Side-chain swaps in a nanobody against an Smr domain-containing protein from Eubacteriales

Target sequence: MINRMDRVKRYGLDLSVDIHGMRAYAARCLLVQLLPLAARDRDAKVLIVIHGFHSGTVLRDMVRKELKSPFIKERRPGMTDGQTILVLNKKKQGPYL

Starting nanobody, numbered sequentially: QVQLVESGGGLVQAGGSLRLSCAASGYPSSTLFMGWFRQAPGKEREGVAAMLIAFGLMLYADSVKGRFTISRDKGKNTVYLQMDSLKPEDTATYYCAAFTEDPDGDYSEHWGQGTQVTVSS

Structure prediction before any mutation:
Amino acid sequence: MINRMDRVKRYGLDLSVDIHGMRAYAARCLLVQLLPLAARDRDAKVLIVIHGFHSGTVLRDMVRKELKSPFIKERRPGMTDGQTILVLNKKKQGPYL
Amino acid sequence: QVQLVESGGGLVQAGGSLRLSCAASGYPSSTLFMGWFRQAPGKEREGVAAMLIAFGLMLYADSVKGRFTISRDKGKNTVYLQMDSLKPEDTATYYCAAFTEDPDGDYSEHWGQGTQVTVSS
């Protein structure tokens, strides 16, 4: 997978995105754009968001409490407070990437 | 009112190259991503390459990585797919697509008519 920011990676069959260190507005805009594309990925069932928590919780709270998208089915905490799992709302039929 | 027009398809021998173009009109400012999809006879339509418009982030299907390149003219409503090292399995109808959010928050898909790419042995 080739990307301009090297923040989006394949994680097993799923996808991850590292928003650590981004300003909250920029991170929100990235996620809003990425989610519909992730939902069309053939294999991915979740998008793992790496946001951190140690120096502040603004990104974590944005991802867990504020972000709205029709492509999010469910939100789960990751294995650490620095990660959130977004369960993707997959289309039943339609093109995959 | 988004309209997408593909061009650049054709017949090419294996190992050859083609460049597809997708000219968009009525392009709304809330476009989430644009991409190229393809459909071979008897198969489901599949994603080939996509670009997140606001960030210029490019994503590729594994089968085309390193061979295909998606690009866009900044300030213009044209998306390109450079296809190098073509293989017979790349034979398909290629569609340009734009995925948008309108002012009411509704998601919309817009598709071109398709352009045929045929790769001979």

All structures and outcomes were computed, and none was confirmed by experiment.

(1) The first candidate combined p.Leu52Tyr and p.Leu59Glu in the binder's CDR2. Leu52 had rested against the target's helical Gln33, Leu34 and Leu37, and Leu59 against Leu37. Predicted affinity fell, and the starting design remained the running best. No reliable pose emerged; added bulk or charge may have suited this largely hydrophobic patch poorly.

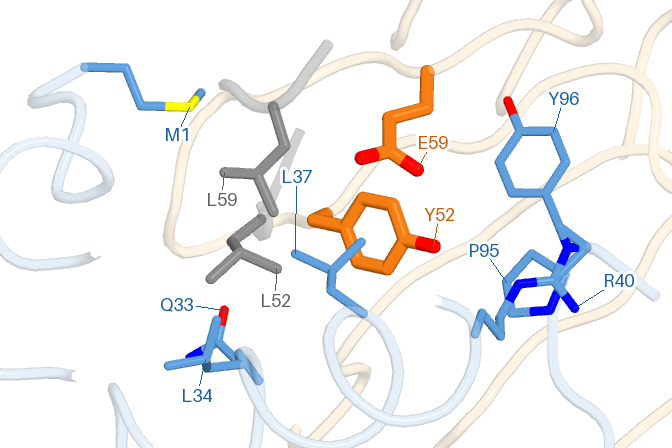
The p.Leu52Tyr and p.Leu59Glu swaps near target Gln33, Leu34 and Leu37, with old side chains gray, new ones orange and target residues blue. Only one of the repeated predictions is pictured each time, with dashes for its possible hydrogen bonds; the description keeps to bonds found in a majority of the models.

(2) Next came p.Phe55Leu and p.Leu59Ile, also in CDR2, where Phe55 had touched target Cys29 and Leu30, and Leu59 target Leu37. The candidate was inferior by the score and was dropped. Its placement was uncertain, but both swaps preserved hydrophobicity, suggesting that size or shape also mattered.

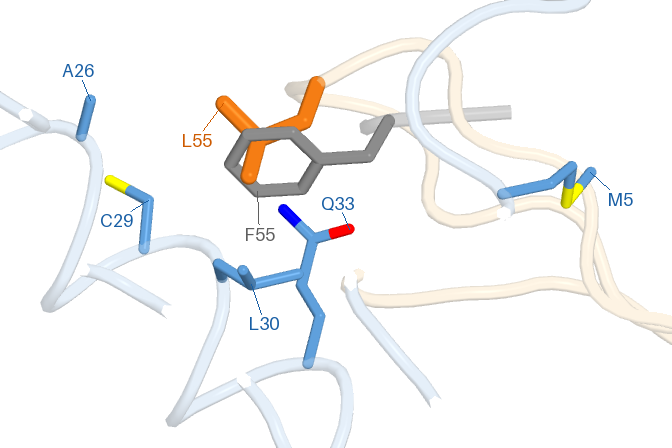
The p.Phe55Leu swap beside target Ala26, Cys29 and Leu30.

(3) The CDR2 swap p.Ile53Phe replaced a residue that only grazed target Gln33. Predicted affinity was essentially unchanged, and the swap was not kept. Phe53 hydrogen-bonded to Gln33 through its backbone, an interaction that needs no aromatic ring.

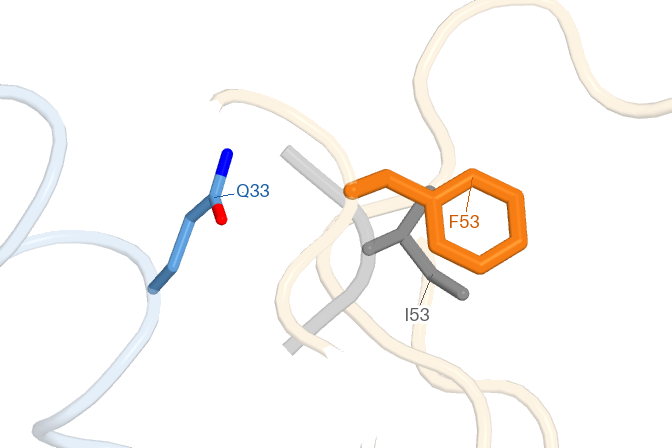
The p.Ile53Phe swap beside target Gln33.

(4) In CDR3, p.Glu109Asp shortened a side chain that formed a salt bridge with target Arg40. Predicted affinity rose, and this candidate became the running best. Asp109 kept the bridge, perhaps holding it with less flexibility, although the contact itself did not explain the gain.

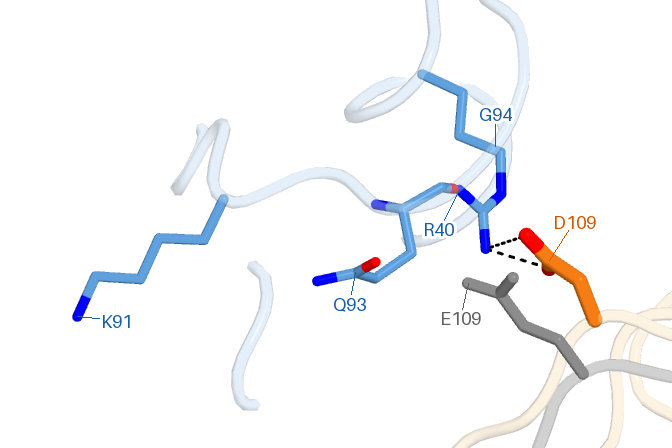
The p.Glu109Asp swap with target Arg40, Lys91 and Gln93.

(5) This candidate carried p.Phe55Tyr and p.Leu59Asn. In the running best, binder Phe55 lay against target Met22, Ala26, Cys29 and Leu30, with a backbone hydrogen bond to Gln33, while Leu59 met the target strand at Val8. The pair was far inferior by the score and was discarded. The binder could not be placed reliably, possibly because polar groups had entered nonpolar contacts.

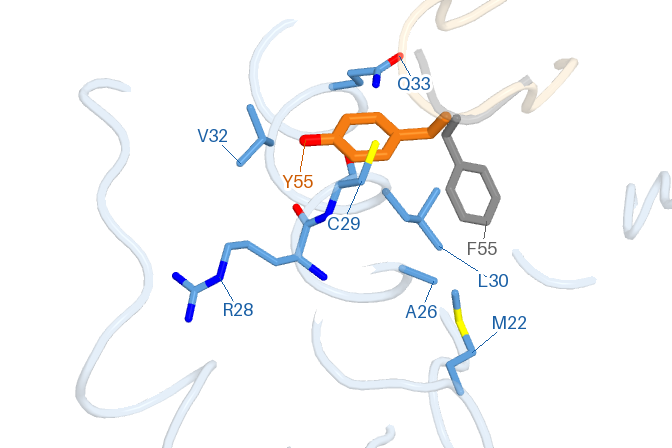
The p.Phe55Tyr variant laid onto the earlier pose, near target Met22, Ala26, Cys29 and Leu30.

(6) The swaps p.Phe55Leu and p.Leu59Asp altered the same binder residues, at the target helix and Val8 respectively. Predicted affinity fell sharply, leaving the running best in place. Again no dependable pose resulted. The loss exceeded that in candidate 2, consistent with a cost for charge at position 59, though the parent designs differed.

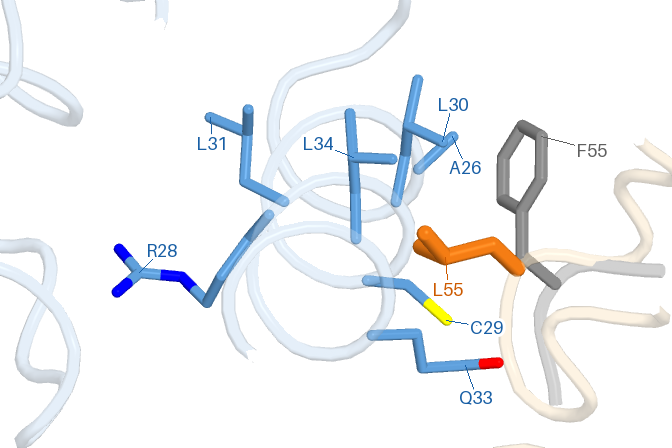
The p.Phe55Leu variant laid onto the earlier pose, near target Ala26, Cys29 and Leu30.

(7) The p.Ile53Phe swap was repeated with Asp109 present, where Ile53 already made a backbone hydrogen bond to target Gln33. It was inferior by the score and was not retained. The pose became uncertain, and the contrast with candidate 3 suggested that the ring's effect depended on context.

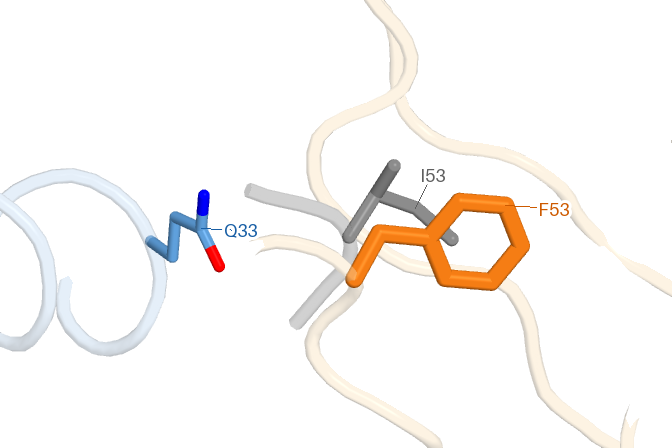
The p.Ile53Phe swap near target Gln33.

(8) Here p.Leu52Thr accompanied p.Phe99Asp in CDR3. Binder Leu52 had contacted target Gln33 and Leu34, while Phe99 nestled against Pro36, Arg40 and Phe71. Predicted affinity fell, and neither swap was kept. No trustworthy pose was obtained; any attraction between Asp99 and target Arg40 may have been outweighed by the loss of hydrophobic surface.

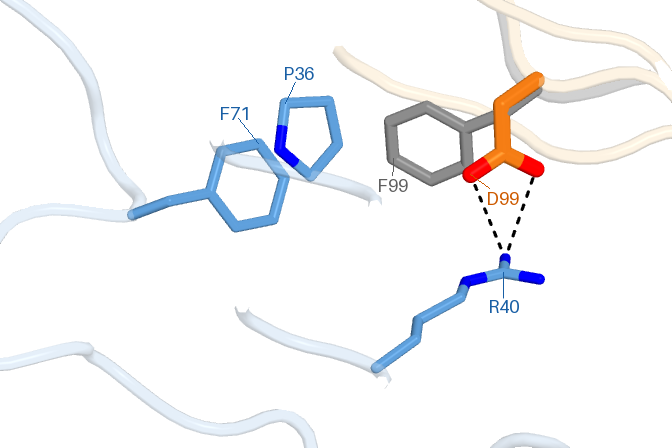
The p.Phe99Asp swap among target Pro36, Arg40 and Phe71.

(9) The CDR3 swap p.Tyr107Phe removed the hydroxyl from a ring lying against the target loop at Pro70 and Phe71. The candidate was level by the score, so Tyr107 stayed. Phe107 kept the same partners, implying that the hydroxyl contributed little.

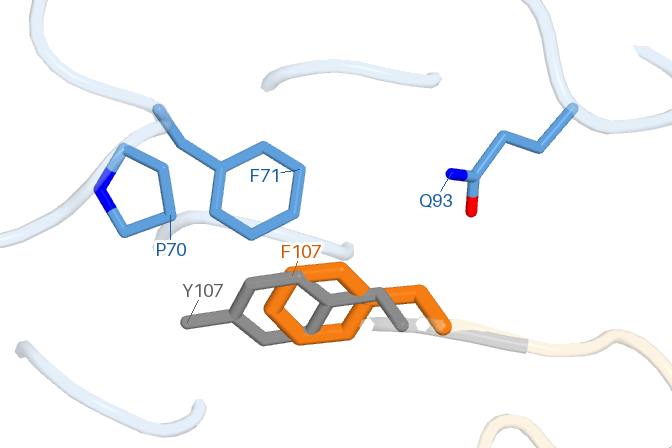
The p.Tyr107Phe swap beside target Pro70 and Phe71.

(10) This candidate joined p.Thr31Arg in CDR1 with p.Ala54Asp in CDR2. Thr31 had no consistent target contact, and Ala54 made a backbone hydrogen bond to target Gln33. The pair was superior by the score and became the running best. Arg31 merely brushed Gln33, whereas Asp54 kept the backbone bond and added packing and further hydrogen bonding there. A carboxylate can accept a hydrogen bond from glutamine's amide, making Asp54 a plausible but unisolated contributor. Binder Phe55 left target Met22 and Ala26 and traded its Gln33 hydrogen bond for packing. Framework Phe37 met target Pro95, and Gly47 regained a backbone bond to target Tyr96.

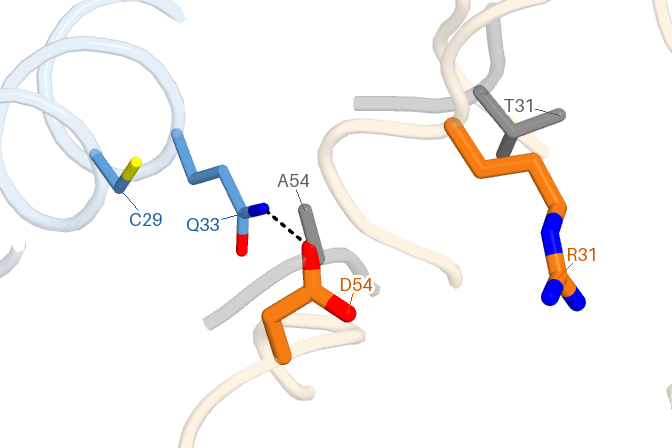
The p.Ala54Asp and p.Thr31Arg swaps near target Cys29 and Gln33.

(11) In CDR2, p.Ile53Phe was combined with p.Leu57Ile. Ile53 had bonded through its backbone to target Gln33, and Leu57 had touched target Val8. Predicted affinity rose sharply, and both swaps were carried forward. Phe53 preserved the bond, while Ile57 reached both Val8 and Leu30, perhaps fitting better between the target's strand and helix. Neither swap was tested alone in this background. Binder Leu59 took over contact with target Leu97 from Phe37, and the gain came despite binder Asp62 approaching the like-charged target Asp43.

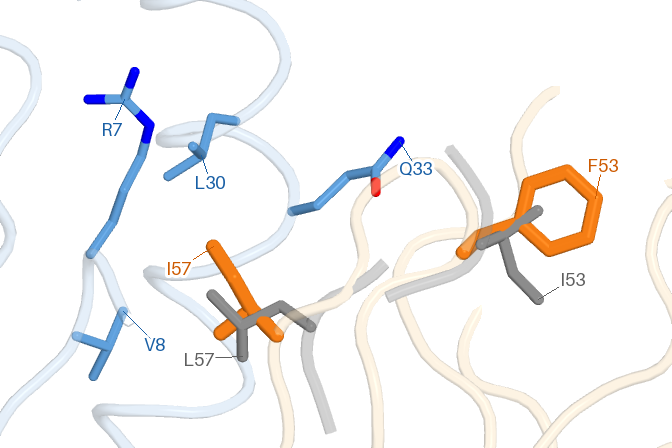
The p.Leu57Ile and p.Ile53Phe swaps with target Val8, Leu30 and Gln33.

(12) The next swaps were p.Phe53Thr, at the backbone bond to target Gln33, and p.Tyr107Trp, at the contact with target Pro70 and Phe71. This candidate proved far inferior by the score and was set aside. Thr53 kept the bond, but Trp107 lost Pro70, and binder Phe33 lost target Arg40. The larger ring may have fitted poorly, although a cost from Thr53 could not be excluded.

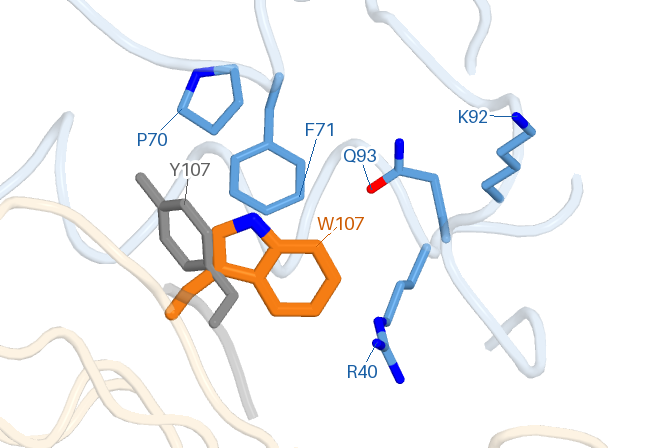
The p.Tyr107Trp swap near target Arg40, Pro70 and Phe71.

(13) In CDR1, p.Ser30Asn changed a residue without a stable target contact. Predicted affinity held steady, and Ser30 was retained. Asn30 also found no lasting partner, which probably explained the indifference.

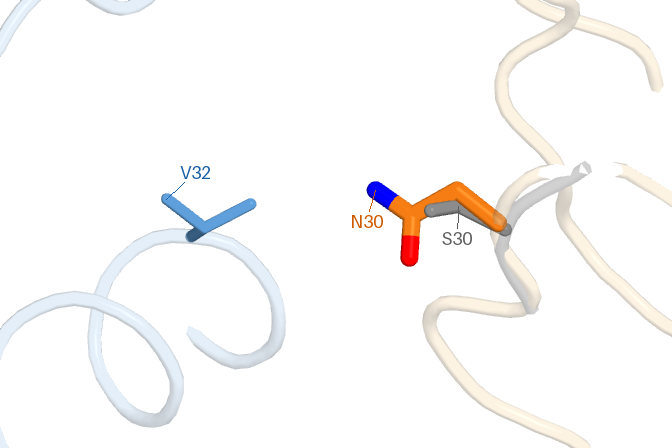
The p.Ser30Asn swap with target Val32.

(14) This candidate paired p.Phe33Tyr in CDR1 with p.Asp54Leu. Binder Phe33 had packed against target Pro36, Leu37 and Arg40, while Asp54 hydrogen-bonded to target Gln33. A large fall in predicted affinity followed, and both swaps were dropped. Tyr33 exchanged its Arg40 packing for a hydrogen bond, and Leu54 touched Gln33 without hydrogen bonding. Binder Leu32 lost target Pro36, Phe55 lost Gln33, and Leu59 shifted from Leu37 to Val8. Either swap could have loosened the hold on the helix.

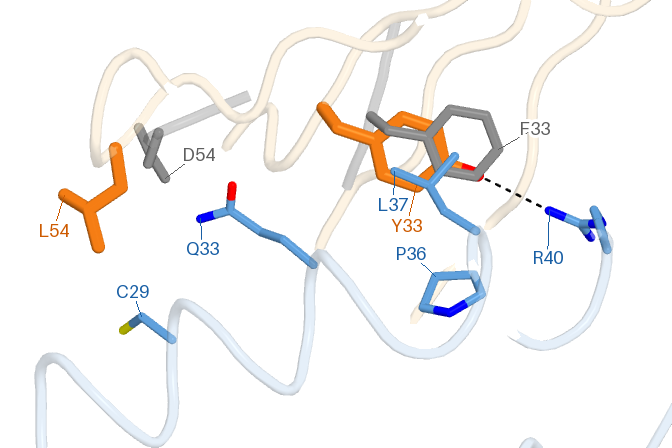
The p.Phe33Tyr and p.Asp54Leu swaps near target Gln33, Pro36, Leu37 and Arg40.

(15) The CDR1 swaps p.Arg31Lys and p.Phe33Trp altered a marginal contact with target Gln33 and the ring against target Pro36, Leu37 and Arg40. By the score the candidate was far inferior, and the running best stood. Lys31 had no steady partner, while Trp33 kept its predecessor's contacts. Binder Phe37 and Ala50 gained target Leu97, but Phe99 lost Arg40. Crowding by the larger ring was possible, though these modest changes did not fully explain the loss.

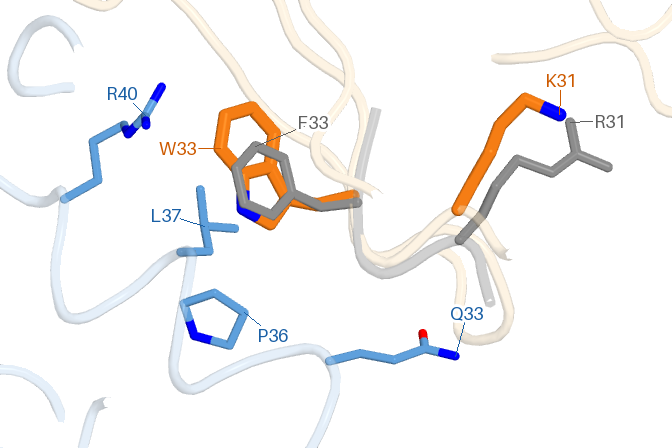
The p.Phe33Trp and p.Arg31Lys swaps beside target Gln33, Pro36, Leu37 and Arg40.

(16) The swaps p.Phe33His and p.Tyr107Leu replaced the binder rings facing target Pro36, Leu37 and Arg40, and target Pro70 and Phe71, respectively. Predicted affinity fell steeply, and the candidate was discarded. Its pose was unresolved; a smaller polar ring and a nonaromatic side chain may have covered these surfaces poorly.

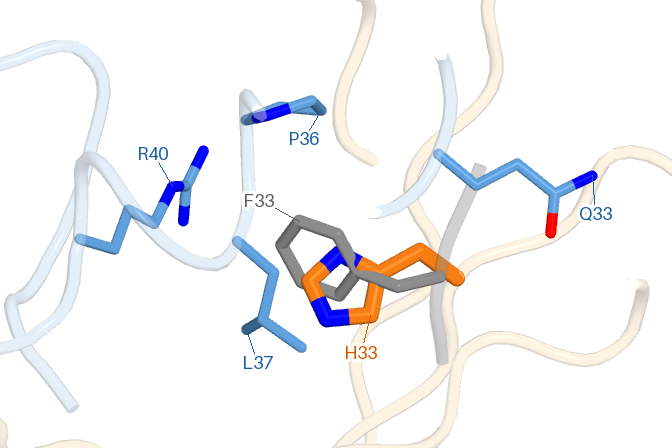
The p.Phe33His variant laid onto the earlier pose, near target Pro36, Leu37 and Arg40.

Candidate 11 was the overall best, carrying p.Thr31Arg, p.Ile53Phe, p.Ala54Asp, p.Leu57Ile and p.Glu109Asp. It was far superior to the start by the score, and its interface was modelled with confidence.

Final sequence: QVQLVESGGGLVQAGGSLRLSCAASGYPSSRLFMGWFRQAPGKEREGVAAMLFDFGIMLYADSVKGRFTISRDKGKNTVYLQMDSLKPEDTATYYCAAFTEDPDGDYSDHWGQGTQVTVSS

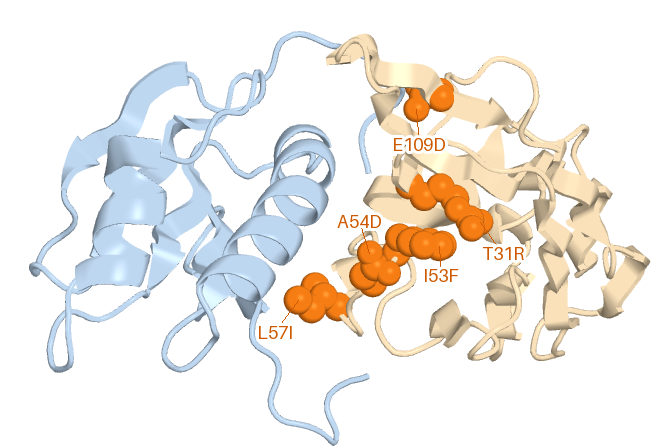
The final complex, with the target pale blue, the binder pale orange and side chains differing from the start as orange spheres.

Overall, the predictions favored close hydrophobic coverage of the target helix by binder Phe33, Leu52, Phe55, Ile57, Leu59 and Phe99, with Tyr or Phe at 107 against target Pro70 and Phe71. They favored Asp109 opposite target Arg40 and, in combination with other swaps, Asp54 and the backbone of Phe53 bonding to target Gln33. The binder's framework also engaged the target's tail, with Phe37, Arg45 and Trp111 against Pro95 and Gly47 bonded to Tyr96, though these positions were never varied.

The predictions disfavored candidates with polar or charged residues at binder positions 52, 59 or 99, replacements for Phe33 or Phe55, Leu at 54, or Trp or Leu at 107. Because those swaps all came in pairs, their individual costs remained uncertain.